Nanobody substitutions against an octopus TIR domain-containing protein

The target, a TIR domain-containing protein from Octopus (possibly just one domain of it): MTSNEYDFFLHFSKEDYETAEEVLHILEQEYPHRKLKGYICDRDFDCIGSKFELDEVIKDIDIIFVIFSQNSERDKEFMYMNSLIMKIHLENEETKKTIPIYIDEDVVDKCIFKTLQGINYNSKNFLSKMKTIFR

The starting nanobody (VHH): QVQLVESGGGLVQPGGSLRLSCAASGITFDNYYVGWYRQAPGKQRELVARSYRNGFLKYADSVKGRFTISRDNDKSTVYLQMNSLKPEDTAVYYCNIKSTRGSSSEPYDSWGQGTQVTVSS

Predicted complex (target, then binder):
């Protein structure tokens, strides 16, 4: 892998594409004092297909965002990928940080990442929380 | 059930302008992504412009600089100002709303019936 690194990986179900675009815009275009570069499957690579491809994509990416909604809990490919992300997270807890972003509060208990510190997309402090993740 | 009603379409010469409107009844747009899509005969529906919450706007490359999306949440109305129209802009234009609060919202994802825009010399 070259030294061209992404700052984060953004994982989402396609039903949540608009939310993903807004999150990407905030991080890549509105982030204070930095130009962040994110990796998303639809823009950069279709990584839905296998764990091998996921391992290669995220091996040098320390921050993983996962967008959750009632739509995404019905998306079996999204949920399978979440299990792979969790395995990689547990193997790399000292270097990787996984941050769930919840569209619906009532899906938190259904999320494999519920024990991790998450962010509520629809809270009034969402923007300020997002803008503090990277230094 | 929400109804979305588009207006403002019609026939216009190349280089002309039109302003499309889409009015919704029974909701406000505060917690919605709102947008315009278009579909020409024999082609897939494509995004023209989308207004996100908090002022972020996205445009298709083919219309950037010529089209402007805006919205009035108090009137539950979204607009598309179309300037410098070209024959390739000919299509049925649809407004769309999609909730920012997930699939349990009512309505979650709604479309208008469409309004025809024809650009012809």
């Amino acid at each position: 892998m070259t030294s061209n690194e992404y700052d984060f990986f953004l994982h989402f179900s396609k039903e949540d594409y608009e939310t993903a675009e807004e999150v990407l815009h905030i991080l890549e275009q509105e982030y204070p004092h930095r130009k962040l570069k994110g990796y998303i499957c639809d823009r950069d690579f279709d990584c839905i297909g296998s764990k091998f491809e996921l391992d290669e994509v995220i091996k040098d990416i320390d921050i993983i965002f996962v967008i959750f909604s009632q739509n995404s809990e019905r998306d079996k490919e999204f949920m399978y990928m979440n299990s792979l992300i969790m395995k990689i997270h547990l193997e790399n807890e000292e270097t990787k940080k996984t941050i769930p972003i919840y569209i619906d509060e009532d899906v938190v208990d259904k999320c494999i990442f519920k024990t991790l510190q998450g962010i509520n997309y629809n809270s009034k402090n969402f923007l300020s929380k997002m803008k503090t993740i990277f230094r | 059930q929400v109804q979305l009603v588009e207006s403002g379409g019609g026939l216009v010469q190349p280089g002309g302008s039109l302003r499309l409107s889409c009015a919704a009844s029974g909701i406000t747009f505060d917690n919605y992504y709102v947008g315009w899509y278009r579909q020409a005969p024999g082609k897939q529906r494509e995004l023209v412009a989308r207004s996100y919450r908090n002022g972020f706007l996205k445009y298709a490359d083919s219309v950037k600089g010529r089209f402007t999306i805006s919205r009035d949440n108090d009137k539950s109305t979204v607009y598309l100002q179309m300037n410098s129209l070209k024959p390739e802009d000919t299509a049925v234009y649809y407004c769309n709303i999609k909730s920012t609060r997930g699939s349990s919202s009512e309505p979650y994802d709604s479309w208008g019936q469409g309004t025809q825009v024809t650009v012809s010399s």

The site centres on an acidic target helix carrying E18, T19, E21, E22 and H25, alongside a loop with Y121 and N122 and another helix with N71. The nanobody meets the acidic helix with aromatic and basic side chains, mostly from CDR2, while CDR3 reaches across to target N71 and N122. Numbering is sequential along each chain and follows no antibody scheme.

Every structure and effect described here comes from computational prediction, not measurement. Each candidate is built on and compared with the reference, meaning the best design so far.

1. Y33F in CDR1 is expected to enhance affinity. The tyrosine rests against target E18 and hydrogen bonds to T19 and Y121, whereas phenylalanine gives up those bonds and lies against E18 and T19. The ring appears to be the useful part, and the hydroxyl may not repay the cost of shedding its water. This candidate becomes the reference.

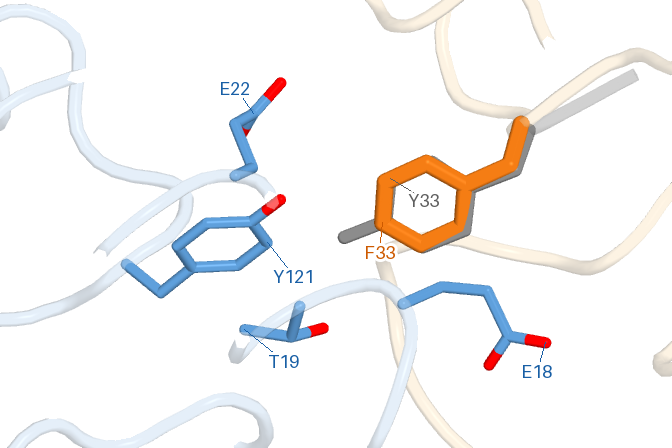
Y33F beside target E18, T19, E22 and Y121, with the old side chain in gray, the new one in orange and target residues in blue. Throughout, dashed lines are the polar contacts of just the one model drawn; the description keeps to bonds found in a majority of the models.

2. F56L in CDR2 is expected to reduce affinity sharply. Both side chains touch target H25, so the contacts alone do not explain the loss. A flat aromatic ring may simply fit against histidine better than a branched aliphatic group does. The binder keeps F56.

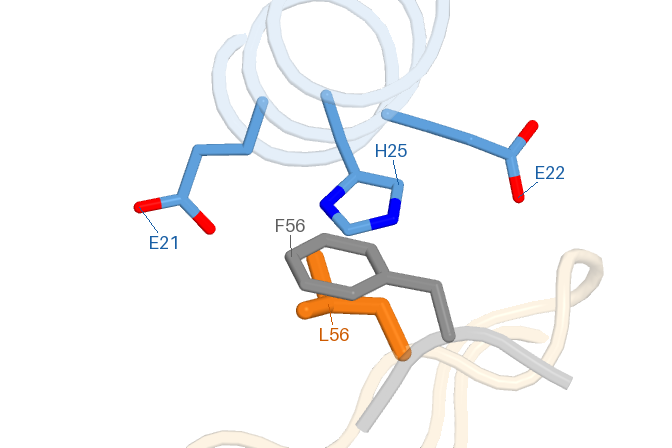
F56L with target E21, E22 and H25.

3. F56L/G102Y pairs that substitution with one in CDR3, and a large reduction in affinity is expected. In the reference, binder F56 meets target H25, and binder G102 only grazes target I103 and D104. The candidate cannot be placed reliably on the target, so there are no new contacts to interpret. Since F56L is already damaging alone, the tyrosine's share is unknown. Neither is kept.

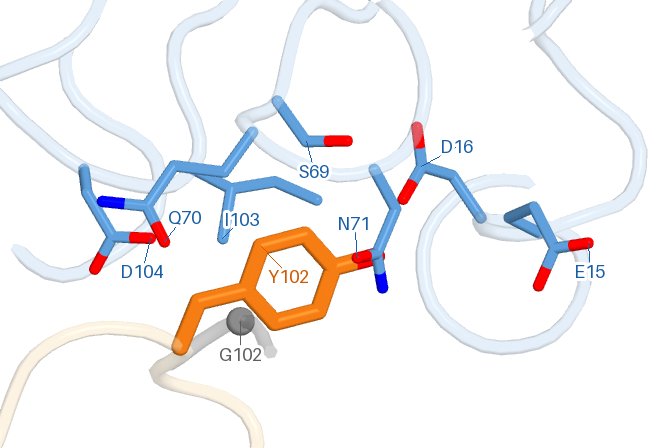
G102Y among target residues including Q70, N71, I103 and D104.

4. With R101H in CDR3, expected affinity is about the same. Histidine preserves the arginine's contact with target N122 and adds a hydrogen bond to it, while the backbone of binder R53 gains one to target E22. Extra hydrogen bonds need not bring a net benefit, and the reference stands.

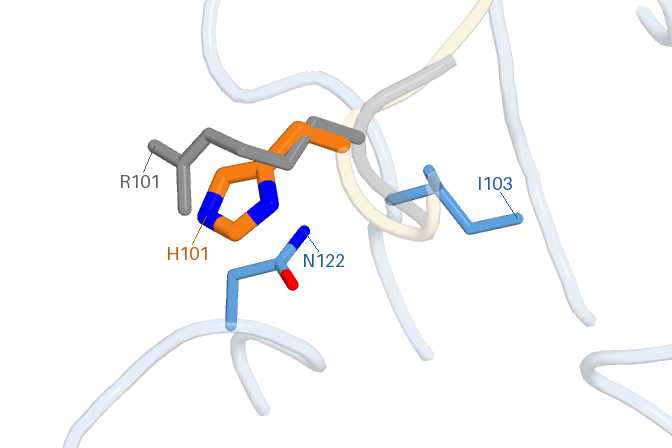
R101H next to target I103 and N122.

5. G102D in CDR3 is expected to reduce affinity greatly. The glycine sits at the edge of target I103 and D104, and with aspartate there the prediction settles on no dependable binding arrangement. Repulsion from target D104 is a plausible cause, as is the loop needing glycine's small size or flexibility. Glycine stays.

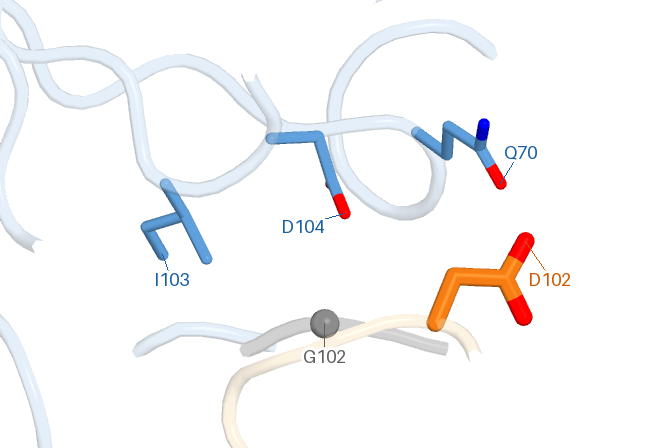
G102D laid onto the earlier design's pose, near target Q70, I103 and D104.

6. For T100F in CDR3, the expectation is a steep reduction in affinity. The threonine's backbone hydrogen bonds to target N122, but the phenylalanine candidate has no trustworthy docked position. A backbone bond could in principle survive the swap, so the bulky ring may be crowding the interface or reshaping the loop. The substitution is dropped.

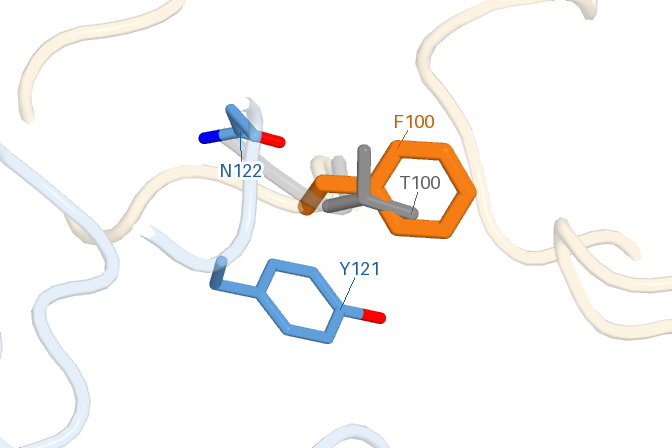
T100F alongside target Y121 and N122.

7. N54H/R101K, in CDR2 and CDR3, is expected to enhance affinity. Where asparagine only brushes target E22, histidine nestles against E22, Y121, F126 and L127 and hydrogen bonds to the Y121 backbone. The backbones of binder R53, H54 and G55 now bond to target E22 as well. Binder R53 trades a bond to the target backbone at Y121 for one at N122, and the salt bridges from binder R50 to target E18 and binder R53 to target E22 disappear. Binder K101 makes only glancing contact with target I103, D104 and N122. The fuller CDR2 fit looks like the source of the gain, although neither substitution is tested alone. Both enter the reference.

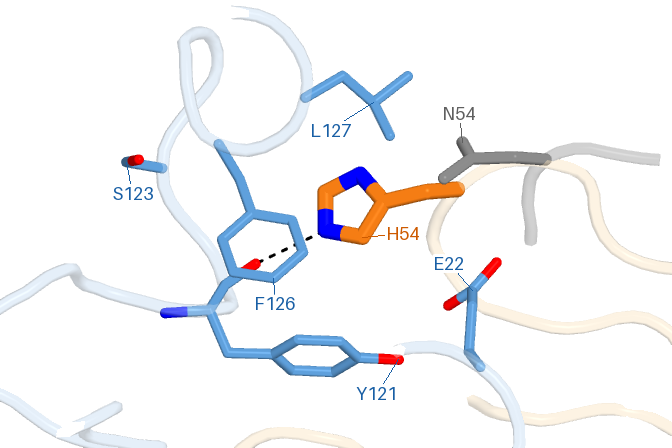
N54H with target E22, Y121, S123, F126 and L127.

8. H54Y in CDR2 leaves expected affinity essentially unchanged. Tyrosine covers the same target residues, E22, Y121, F126 and L127, and adds a hydrogen bond to the S123 backbone. Elsewhere, binder R53 gains contact with target N122, while binder F56 loses its backbone bond to target E22. Either ring seems to suit this patch, and H54 remains.

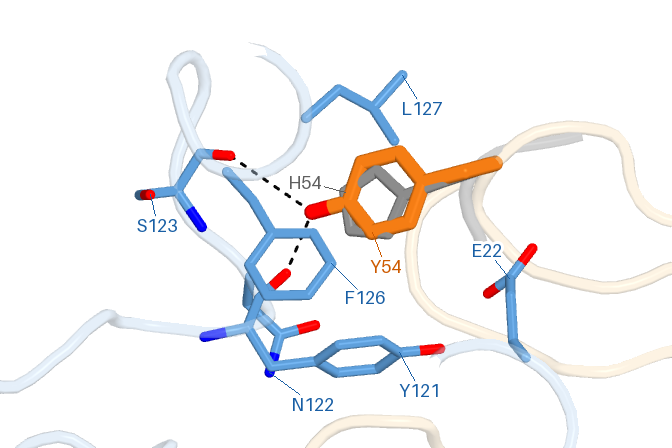
H54Y amid target E22, Y121, N122, S123, F126 and L127.

9. H54D, at the same position, is expected to reduce affinity. Aspartate loses the contacts with target Y121, F126 and L127 and puts a negative charge next to E22. The backbones of binder G55 and F56 also let go of target E22. Salt bridges from binder R50 and R53 return, but apparently cannot offset the repulsion and lost packing. The reference is retained.

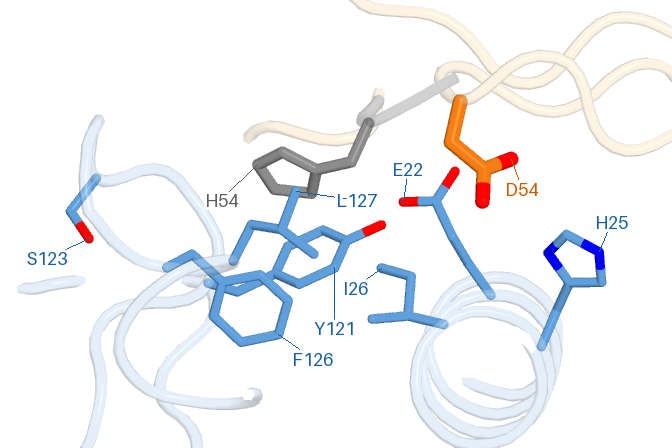
H54D and surrounding target residues, including E22, Y121, F126 and L127.

10. F33Q in CDR1 brings an expected reduction in affinity. In the current reference, phenylalanine lies against target E18 and Y121, while glutamine reaches only E18. Together with Y33F, this suggests that the position prefers a nonpolar ring to a hydrogen bonding group. The binder keeps F33.

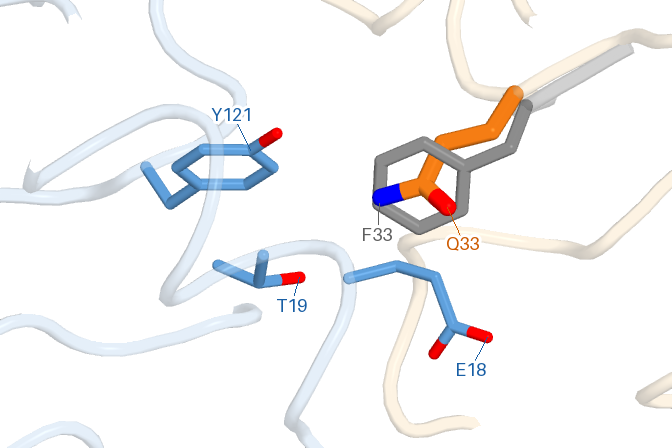
F33Q near target E18, T19 and Y121.

11. S103F in CDR3 is expected to make little difference to affinity. Serine hydrogen bonds to target N71. Phenylalanine bonds to it through the backbone and leans on target N71 and R74. There seems to be room for a ring here but little reward, so serine stays.

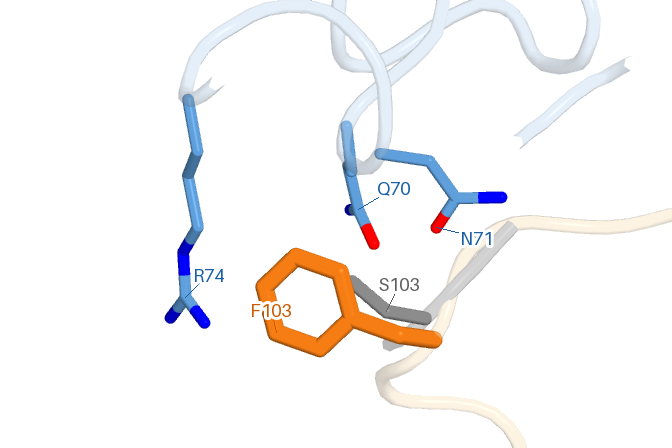
S103F beside target Q70, N71 and R74.

12. With F56Y in CDR2, predicted affinity holds steady. Both residues sit against target E22 and H25 and use their backbone to hydrogen bond to E22. Set beside F56L, this points to the aromatic ring as the important feature, with the hydroxyl merely tolerated. The reference does not change.

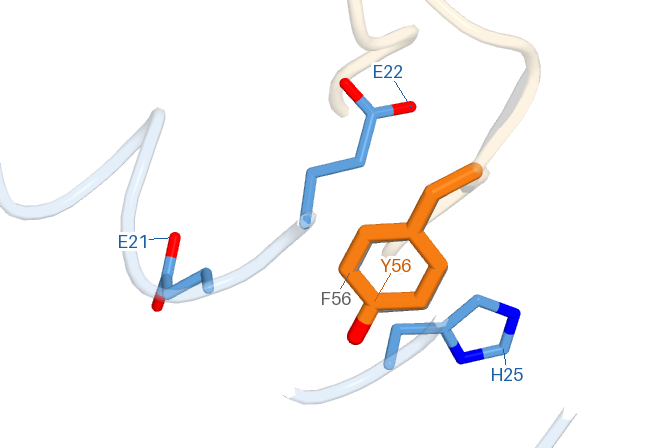
F56Y alongside target E21, E22 and H25.

13. N31D/Y52L, in CDR1 and CDR2, is expected to reduce affinity. Binder position 31 goes from a marginal touch on target N122 to no consistent contact. Leucine at 52 still meets target E18 and E22 but loses the tyrosine's packing and hydrogen bond with E21, and binder T100 slips off target Y121. Losing the E21 interaction is the likelier cause, though the two substitutions cannot be separated. Both are discarded.

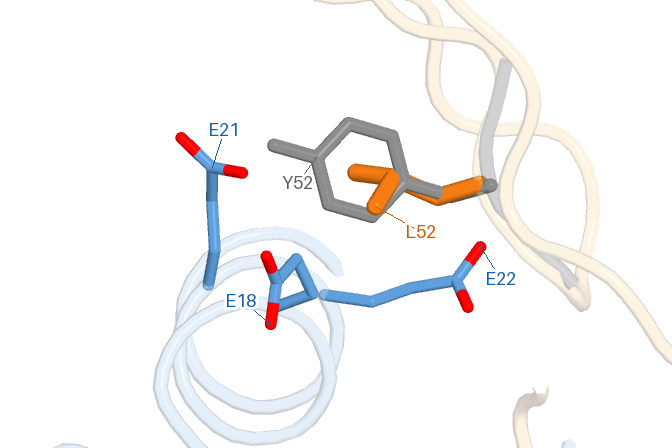
Y52L with target E18, E21 and E22.

14. H54V/K58H, both in CDR2, is expected to reduce affinity by a wide margin. Valine touches target E22 and I26 but leaves Y121, F126 and L127, and binder G55 and F56 lose their backbone bonds to target E22. Histidine at 58 gives up the lysine's salt bridge to target E21 and finds no lasting partner. Either loss could be responsible, and restored salt bridges from binder R50 and R53 do not rescue the candidate. Neither substitution is carried forward.

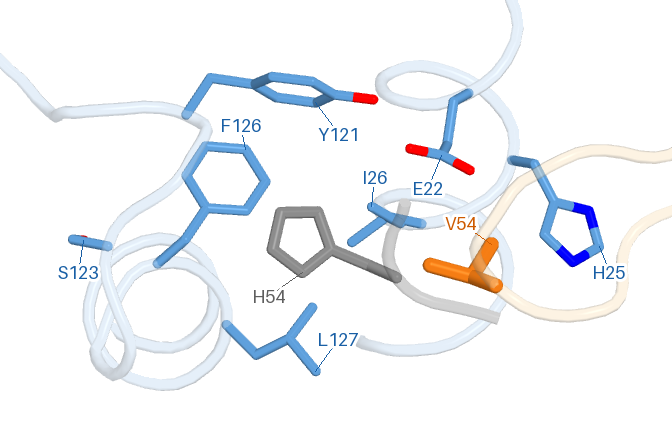
H54V among target residues including E22, I26, Y121, F126 and L127.

15. T100V/Y108R, both in CDR3, is expected to leave affinity much as it is. Valine keeps the threonine's contact with target Y121 but loses its hydrogen bonds to N122. Arginine exchanges the tyrosine's bond to target N71 for one to the E15 backbone. Compared with T100F, this suggests that size matters more than polarity at binder position 100, although the two substitutions could be offsetting each other. The reference stands.

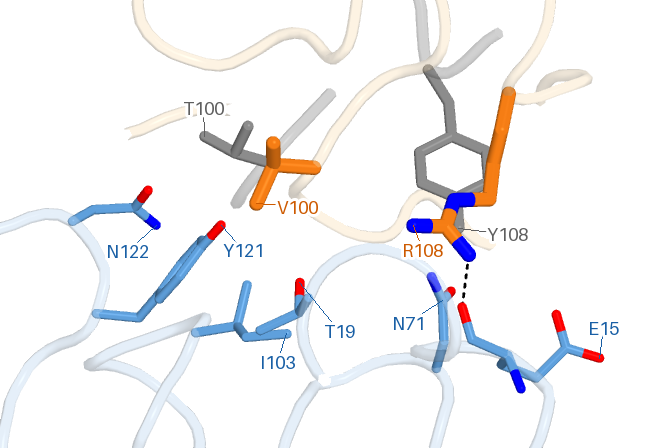
T100V/Y108R with target E15, T19, N71, I103, Y121 and N122.

The best design overall is Y33F/N54H/R101K. Its interface is predicted with confidence, and it is expected to have much higher affinity than the starting nanobody.

Its sequence: QVQLVESGGGLVQPGGSLRLSCAASGITFDNYFVGWYRQAPGKQRELVARSYRHGFLKYADSVKGRFTISRDNDKSTVYLQMNSLKPEDTAVYYCNIKSTKGSSSEPYDSWGQGTQVTVSS

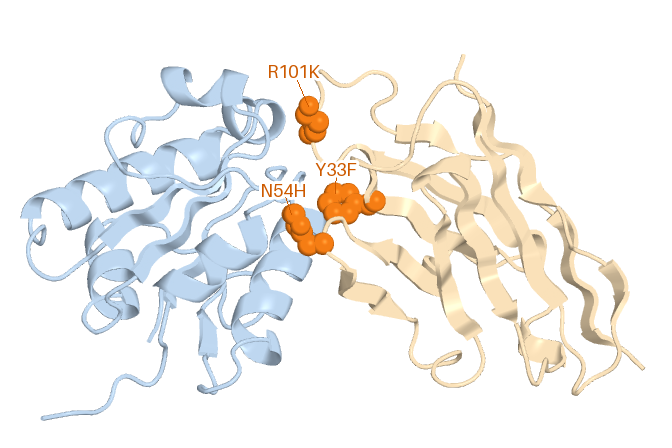
The whole final complex, with the target in pale blue, the binder in pale orange and the Y33F/N54H/R101K side chains as orange spheres.

For this target, the predictions favor aromatic packing around the acidic helix, carried mainly by CDR2. They prefer histidine or tyrosine at binder position 54 against target Y121, F126 and L127, phenylalanine or tyrosine at 56 against target H25, and phenylalanine at 33 against target E18 and Y121. The favored design also has binder Y52, R50 and K58 engaging target E21, binder K98 paired with target E18, and the CDR2 backbone bonded to target E22, though none of these is tested in isolation. In CDR3, the predictions favor a compact residue at 100 and glycine at 102, with more freedom at 101 and 103. They argue against aspartate at 54 or 102, leucine at 56, glutamine at 33 and a bulky ring at 100.